The binding site on ribonuclease VapC from Solirubrobacterales poses a problem of mixed chemistry. Its helices present methionine, leucine, isoleucine and valine among acidic side chains and arginines, so a binder must cover a nonpolar surface while accommodating charges of both signs. All structures and changes in binding described here come from prediction, not measurement.

The target sequence is: MKRLLFDTNVFVYAMGRPHPLREPCIALLEDLVRSELHGEVSADLLQEFCHQRHRQTRDRARAAADARDLADIVTVHDVTRADAHMGLDLYAESARLDPTDALFAATALRRGIDTIISADRAFEGIPGLRRVDPLDEPAVAALRDL

The starting design, a 69-residue minibinder, is: RRDFLKKVFFFARHRFIDPEDLTPAGRRALESAMRDIDRKLDSFAGLTNNELFDLVVSIIEDVYDEVRR

Co-folded model of the target and the binder:
Amino acid sequence: MKRLLFDTNVFVYAMGRPHPLREPCIALLEDLVRSELHGEVSADLLQEFCHQRHRQTRDRARAAADARDLADIVTVHDVTRADAHMGLDLYAESARLDPTDALFAATALRRGIDTIISADRAFEGIPGLRRVDPLDEPAVAALRDL
Amino acid sequence: RRDFLKKVFFFARHRFIDPEDLTPAGRRALESAMRDIDRKLDSFAGLTNNELFDLVVSIIEDVYDEVRR
């Protein structure tokens, strides 16, 4: 199966309030649970997701449980010093990436992952990394065939 | 097989269940349905994972529709 890095926003939209991105992101979560797609994340995504779930639910135990459940659905990569250093290089050279996004991009690139699933256009224009927007149904459908 | 079921329950909770539409009794009914499915997991051994996914989601959706406000 093709290896795909996932950004936090996919899971936040899937579990959040009504939004045009909610249903496409729920469909991606279904694909991950059914093993129609293979998803990978950086470990610090779990902390970011937990923070966002706490903001949505105001329940610390539920937020931690949801993040732990998500960790069982995707492959979770440790954050290494090399990941952090490449992330800092990408951040320093980018006009749009914040430090967390840059770390996600580094996590993908250092592992030979050429595709990130994200609603954030900040991932556009990174050499070796393609962004697939959850709203781009033909692009998402093409990933299921790989 | 039980690990897969936990993932299906997680998906179902986020796909169509709105906790604000549930009374305490409705929440208990949903939890009981999930526990009943879990207890009966061996009886579903003849199903593929996709068939189990579809069955479990259908059962949980039906219970939710009955207990939602």

Target residues are labelled as such throughout, and all others belong to the binder. Initially, helix 1 meets the target through F4, K7, F10, F11, H14 and R15, while N50, F53 and D54 of helix 3 gather around target R34. Each candidate is made from and compared with the parent sequence, the best design so far, and its substitutions are kept only if predicted binding improves.

## Candidate 1

The K7R/F53E variant looks, in prediction, like a far worse binder than the parent sequence. K7 originally lies against target V33 and I73, and F53 against target E30, V33 and R34. The variant cannot be placed reliably, but replacing an aromatic ring with a carboxylate near target E30 plausibly exchanges burial for repulsion.

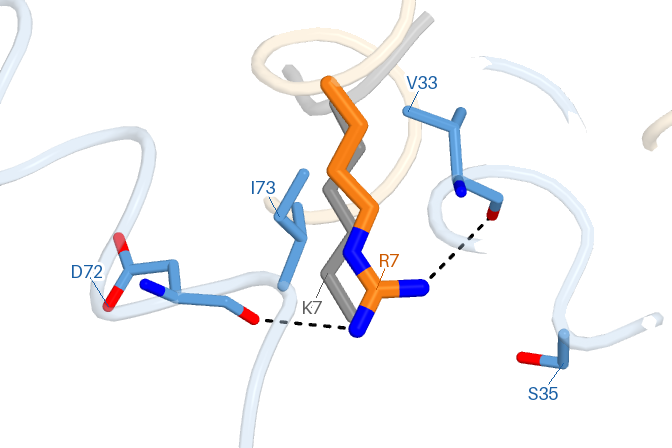
K7R, with the old side chain in gray, the new one in orange, and target V33, D72 and I73 in blue. Here and below, any dashes link polar atoms that lie close in one sampled model; a bond that most other predictions lack is treated as absent in the text.

## Candidate 2

Our model estimates that V8P/F11M/R15E greatly diminishes binding. In the parent sequence, V8 grazes target V33, F11 covers target I26, L29 and E30, and R15 leans on target I26. No dependable complex emerges. Proline may disrupt helix 1, although its effect cannot be separated from the others.

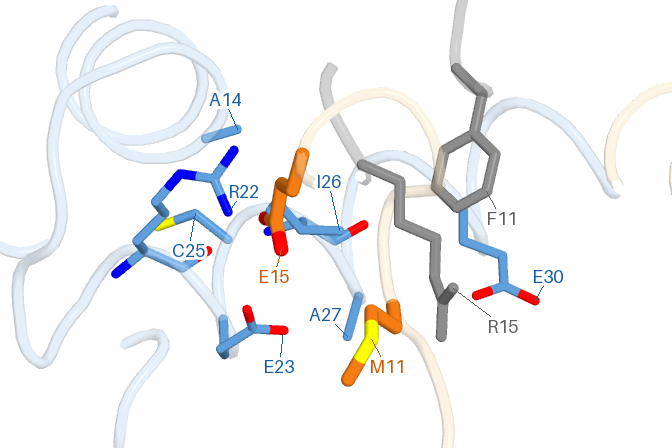
F11M/R15E laid onto the earlier pose, beside target R22, I26 and E30.

## Candidate 3

With F11V/H14M/D54Y, the result is predicted to be a looser binder. V11 exchanges target I26 for target V33, while M14 reaches target L29 and F49 but loses the backbone hydrogen bond to target R22. Y54 replaces the salt bridge to target R34 with a hydrogen bond. These losses apparently outweigh gains that include a salt bridge from R13 to target D69.

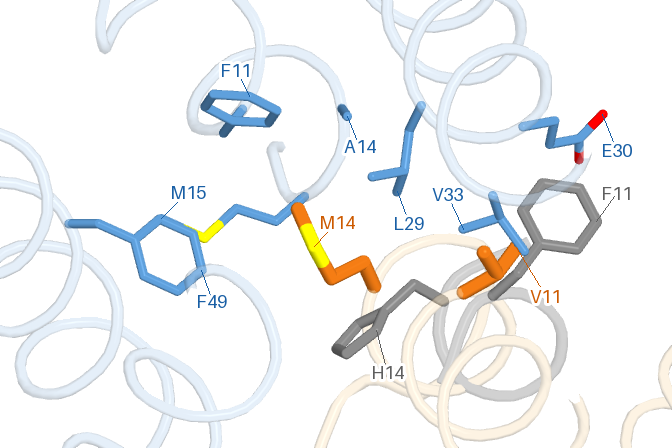
F11V/H14M with target M15, L29, E30, V33 and F49.

## Candidate 4

V8I/F10Y is computed to be unfavorable for binding. Position 8 remains marginal. Y10 keeps the phenylalanine's place among target M15, L29, D66, D69 and I73, adding a hydrogen bond to the backbone of target D66. The contacts do not explain the decline, though desolvating the hydroxyl may be costly.

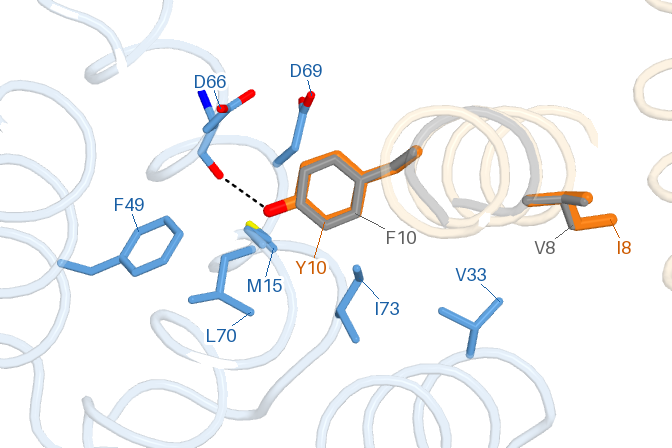
V8I/F10Y with target M15, V33, D66, D69 and I73.

## Candidate 5

With F10K/E20R, the complex is expected to form less readily. K10 makes salt bridges with target D69 and D72 but leaves the nonpolar target M15, L29 and I73, while F4 and K7 disengage. Loop position 20 has no lasting contact before or after. Charge pairing seems a poor replacement for burying the ring.

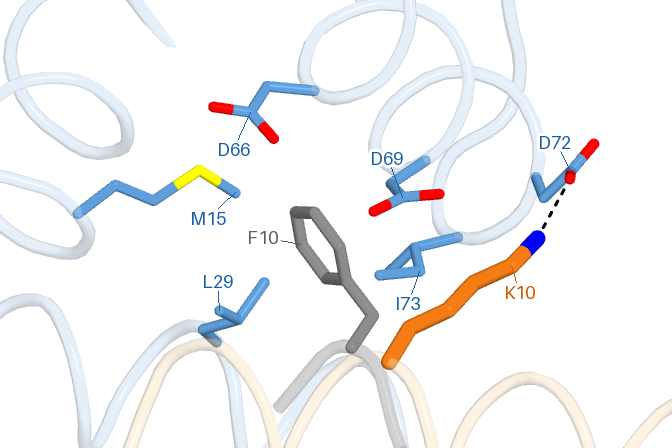
F10K with target M15, L29, D69, D72 and I73.

## Candidate 6

The modelled F10G/R15L variant looks like a much worse binder than the parent sequence, and its position on the target is uncertain. Glycine removes the ring spanning target M15 to I73 and may also destabilize helix 1. What leucine does in place of R15, beside target I26, remains unresolved.

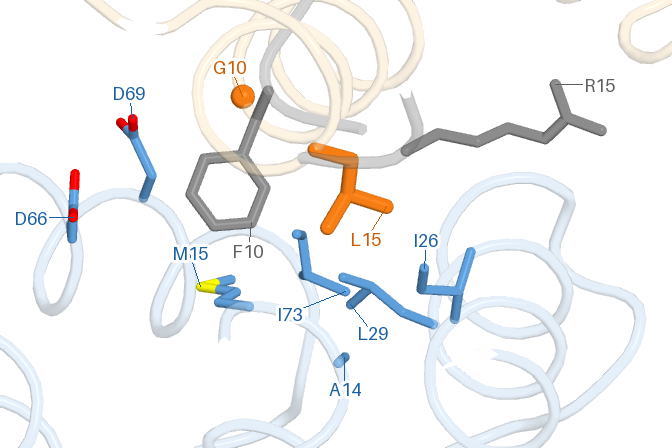
F10G/R15L with target M15, I26, L29 and I73.

## Candidate 7

By our model's estimate, V8M/R15M/E20D sharply reduces binding. Position 8 stays peripheral, and D20 gains a salt bridge with target R62. The methionine at binder position 15 extends from target I26 to target M15 and L29, while F11 loses target I26 and L29 and F4 loses target V33. The methionine may be displacing F11 from a better position.

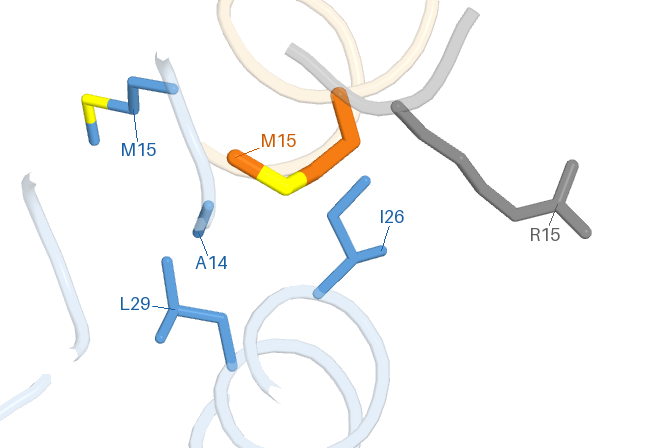
R15M with target A14, M15, I26 and L29.

## Candidate 8

The substitutions under evaluation are V8D/F53W, and they give a far looser predicted binder. No trustworthy structure shows why. Aspartate brings charge near the nonpolar target V33, which V8 only brushes, and tryptophan may fit less well than F53 against target E30, V33 and R34.

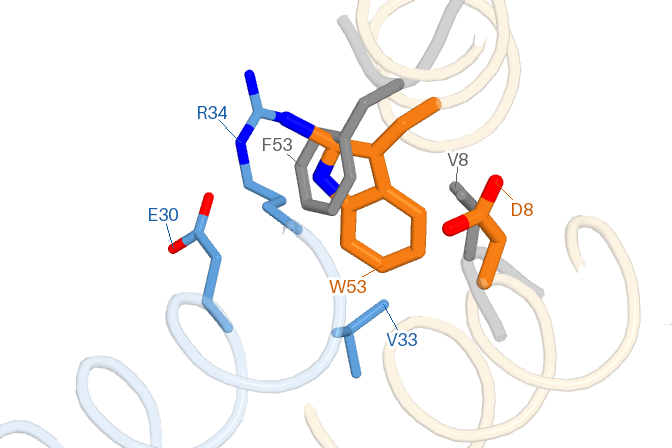
V8D/F53W with target E30, V33 and R34.

## Candidate 9

N50Y/F53M is unfavorable for predicted binding. On helix 3, Y50 replaces the asparagine's hydrogen bond to target R34 with a backbone hydrogen bond and packing against that residue. M53 retains target V33 and R34 but loses target E30, suggesting that a flexible chain covers this surface less well than a phenyl ring.

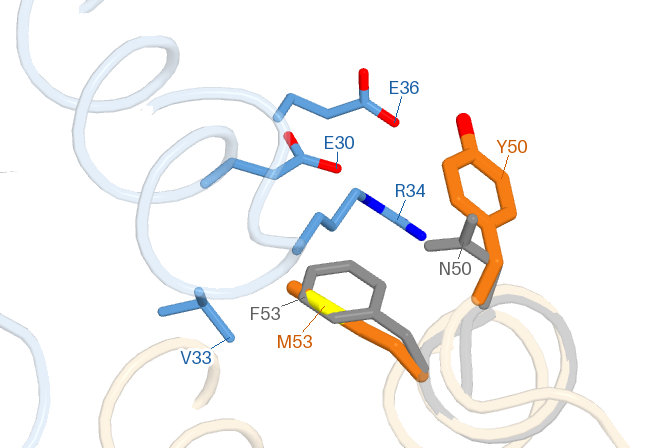
N50Y/F53M with target E30, V33 and R34.

## Candidate 10

After F10W/E20P, the modelled complex forms less readily. The larger W10 gains target V33 and L70 and loses target D66, while position 20 remains unengaged. Loop residue D18 now pairs with target R53 and R62 but also approaches target D66. That repulsion, the indole's bulk or proline's constraint on the loop could each contribute.

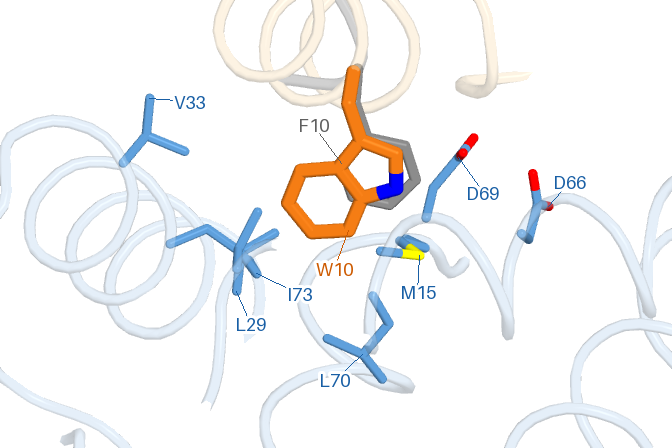
F10W with target M15, L29, V33, D66 and L70.

## Candidate 11

The F11Y/H14V/D18L variant looks like a better binder in prediction and becomes the parent sequence. Y11 preserves the ring's contacts with target I26, L29 and E30 and adds a hydrogen bond to that glutamate. V14 keeps target M15 and the backbone hydrogen bond to target R22, while gaining target A14 and L29.

In the loop, L18 reaches target M15, where aspartate had no persistent partner, although R15 slips off target I26. Broader nonpolar coverage and a satisfied hydroxyl plausibly explain the gain, but no substitution can be credited alone.

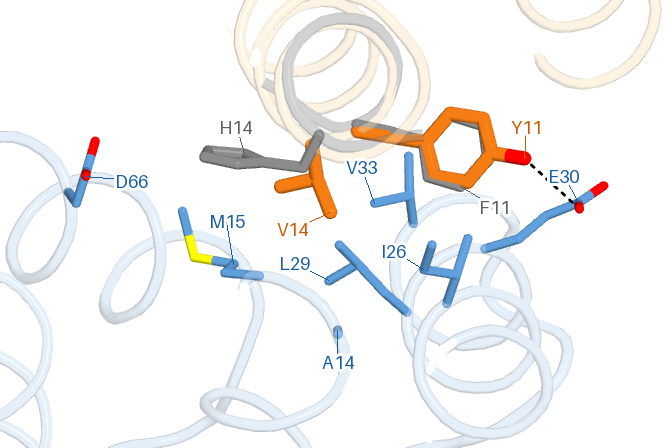
F11Y/H14V with target A14, M15, I26, L29 and E30.

## Candidate 12

Our model estimates that F4V/F53Y weakens binding relative to the new parent sequence. The shorter V4 no longer reaches target V33. Y53 hydrogen bonds to that residue's backbone but leaves target E30, and N50 loses its bond to target R34. The new hydrogen bond appears insufficient compensation.

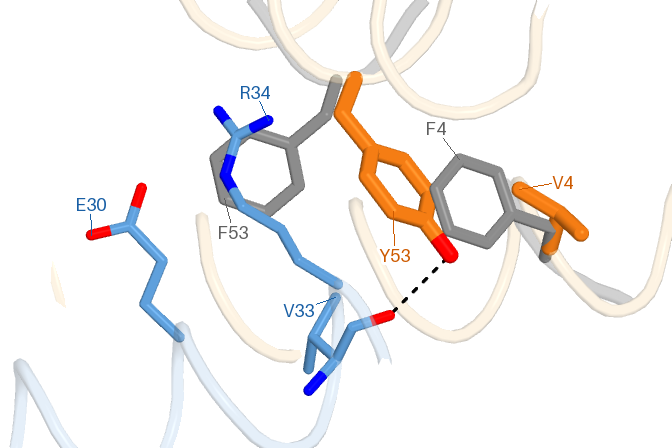
F4V/F53Y with target E30, V33 and R34.

## Candidate 13

With K7E/R13M/F53W, the design is predicted to bind far more loosely. E7 and W53 keep their predecessors' partners, but M13, on helix 1, forfeits the salt bridge to target D69. Removing positive charge and adding a carboxylate opposite an acidic surface is a likely penalty, though tryptophan may also contribute.

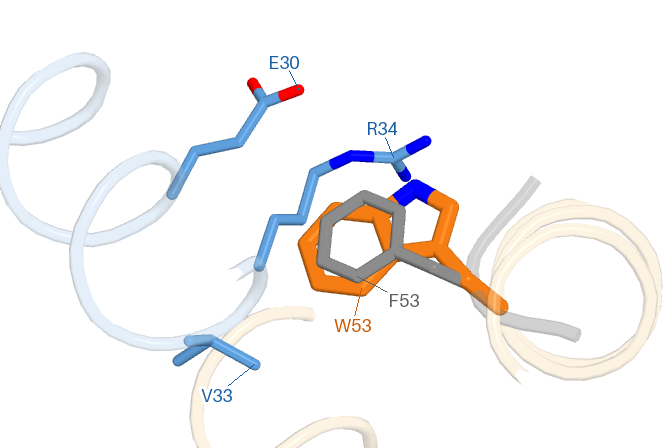
F53W with target E30, V33 and R34.

## Candidate 14

F4W/F53L is computed to be strongly unfavorable for binding. W4 still meets target V33, but L53 loses target E30 and V33, retaining only target R34. K7 also releases target V33, and N50 its hydrogen bond to target R34. Leucine may be too small to support this part of the interface.

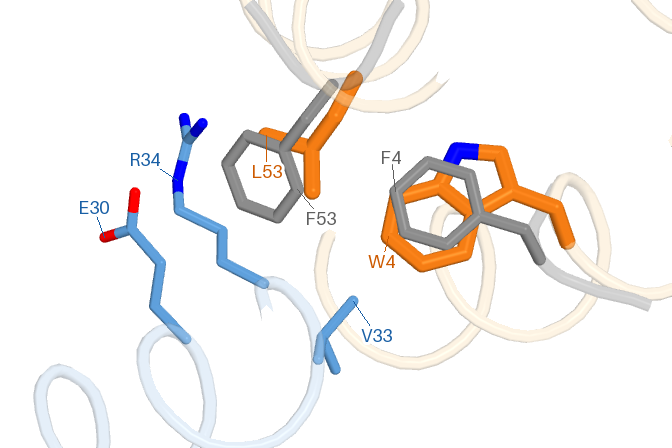
F4W/F53L with target E30, V33 and R34.

## Candidate 15

With F10I/Y11L, the complex is predicted to form less readily. I10 falls short of target M15 and L29, while L11 loses target I26 and the hydrogen bond to target E30. Although R15 now pairs with that glutamate, the aliphatic side chains seem to lack the reach of the rings they replace.

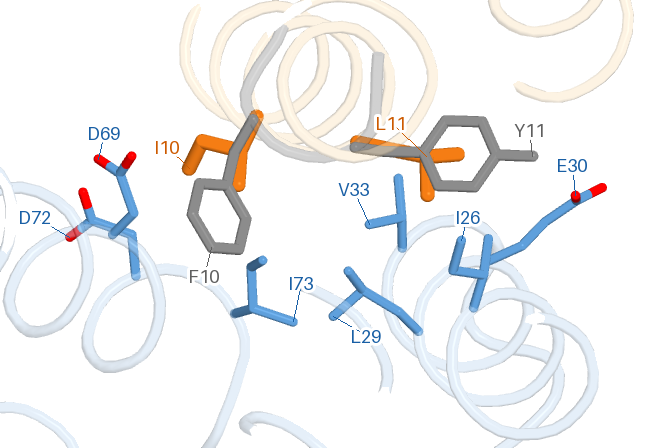
F10I/Y11L with target I26, L29, E30, D69 and I73.

## Candidate 16

The R13T/R15I/F53Y variant looks, as modelled, like a far worse binder than the parent sequence. I15 gains contact with target A14, I26 and L29, but T13 gives up the salt bridge to target D69. Y53 hydrogen bonds to target E30 as Y11 ceases to, and positions 4, 7 and 53 all leave target V33. Uncovering that valine may compound the lost charge pairing.

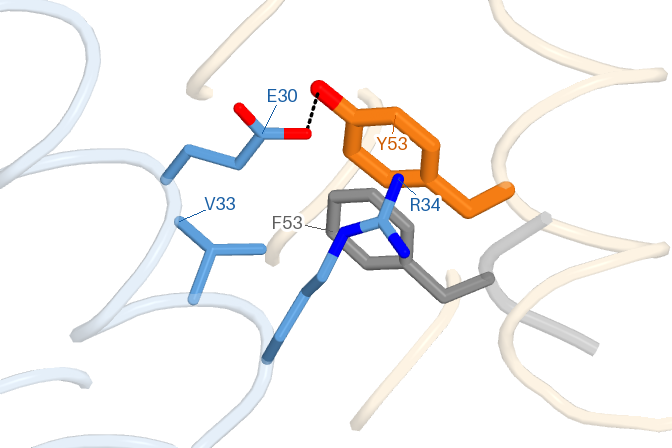
F53Y with target E30, V33 and R34.

## Candidate 17

Our model estimates that L18M/E31Y boosts binding, so both substitutions enter the parent sequence. M18 keeps target M15 and extends to target R53 and D66, making a backbone hydrogen bond with the arginine. R13 adds a salt bridge to target D66, R15 gains a backbone hydrogen bond to target R22, and F10 trades target M15 for target D66.

Position 31, on helix 2, has no sustained contact in either design. The longer, flexible methionine is therefore the likelier cause, although it is not tested alone.

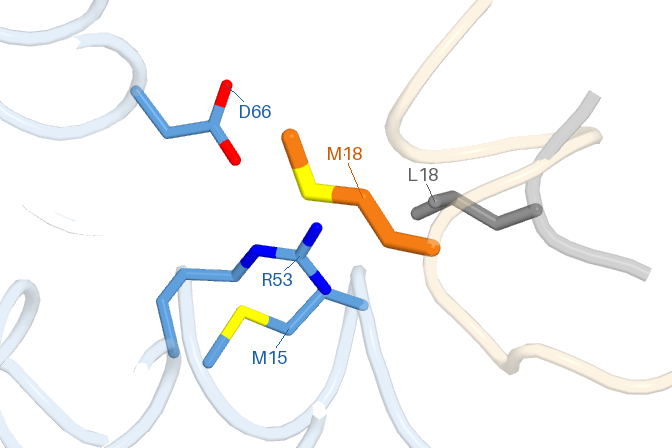
L18M with target M15, R53 and D66.

## Candidate 18

The pair under evaluation is R13Y/V14I, which yields a much looser predicted binder. I14 keeps the valine's partners, whereas Y13 replaces salt bridges to target D66 and D69 with a hydrogen bond and packing at target D66. F10 and M18 both lose that aspartate, and F10 also loses target L29. A neutral ring probably suits this acidic patch poorly, though crowding by isoleucine cannot be excluded.

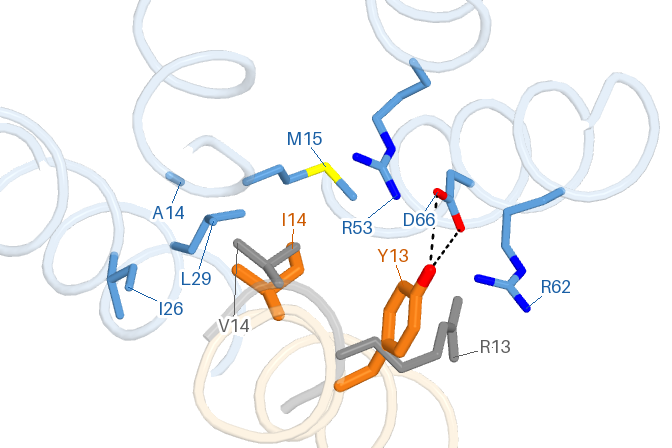
R13Y/V14I with target A14, M15, L29 and D66.

## Candidate 19

F4L/F10Y/F53Y is predicted to be highly unfavorable for binding. L4 only skims target V33. Y10 hydrogen bonds to the backbone of target D66 and gains target M15, but leaves target L29 and L70. Y53 adds a hydrogen bond to target E30. Meanwhile R13 loses target D66 and M18 no longer rests against target R53, so the new polar bonds seem not to repay the disruption.

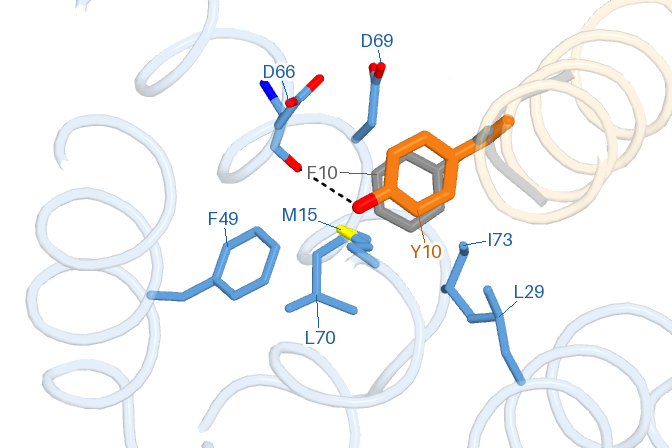
F10Y with target M15, L29, D66, D69 and L70.

## The resulting design

The best design overall carries F11Y/H14V/D18M/E31Y, accumulated through candidates 11 and 17, and is predicted to bind far better than the starting design, with a confidently modelled interface.

Its sequence is: RRDFLKKVFFYARVRFIMPEDLTPAGRRALYSAMRDIDRKLDSFAGLTNNELFDLVVSIIEDVYDEVRR

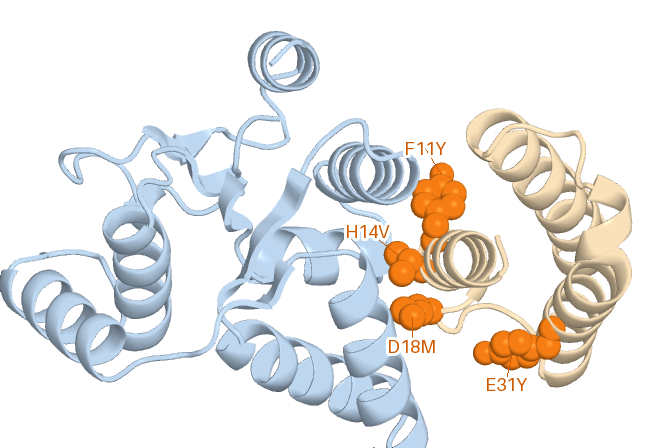
The whole complex, with the target in pale blue, the binder in pale orange and side chains that differ from the start as orange spheres.

Because every candidate combines substitutions, preferences at single positions are inferences. On helix 1, the predictions favor phenylalanine at 10 against target L29, L70 and I73, tyrosine at 11 to cover target I26 and bond to target E30, and a compact valine at 14 beside target A14 and M15. F4, K7 and the helix 3 residue F53 together cover target V33, while a long nonpolar side chain at loop position 18 spans target M15 and R53.

Around this core, the predictions favor complementary polar groups: arginine at 13 for target D66 and D69, an acid at 20 for target R53 and R62, and N50 and D54 for target R34. They argue against neutralizing R13, shrinking the aromatic side chains, or placing proline or glycine in helix 1. Every candidate that replaces F10 or F53 is predicted to bind less well, even when it gains a hydrogen bond or salt bridge, so new polar contacts are best sought where they leave the nonpolar packing intact.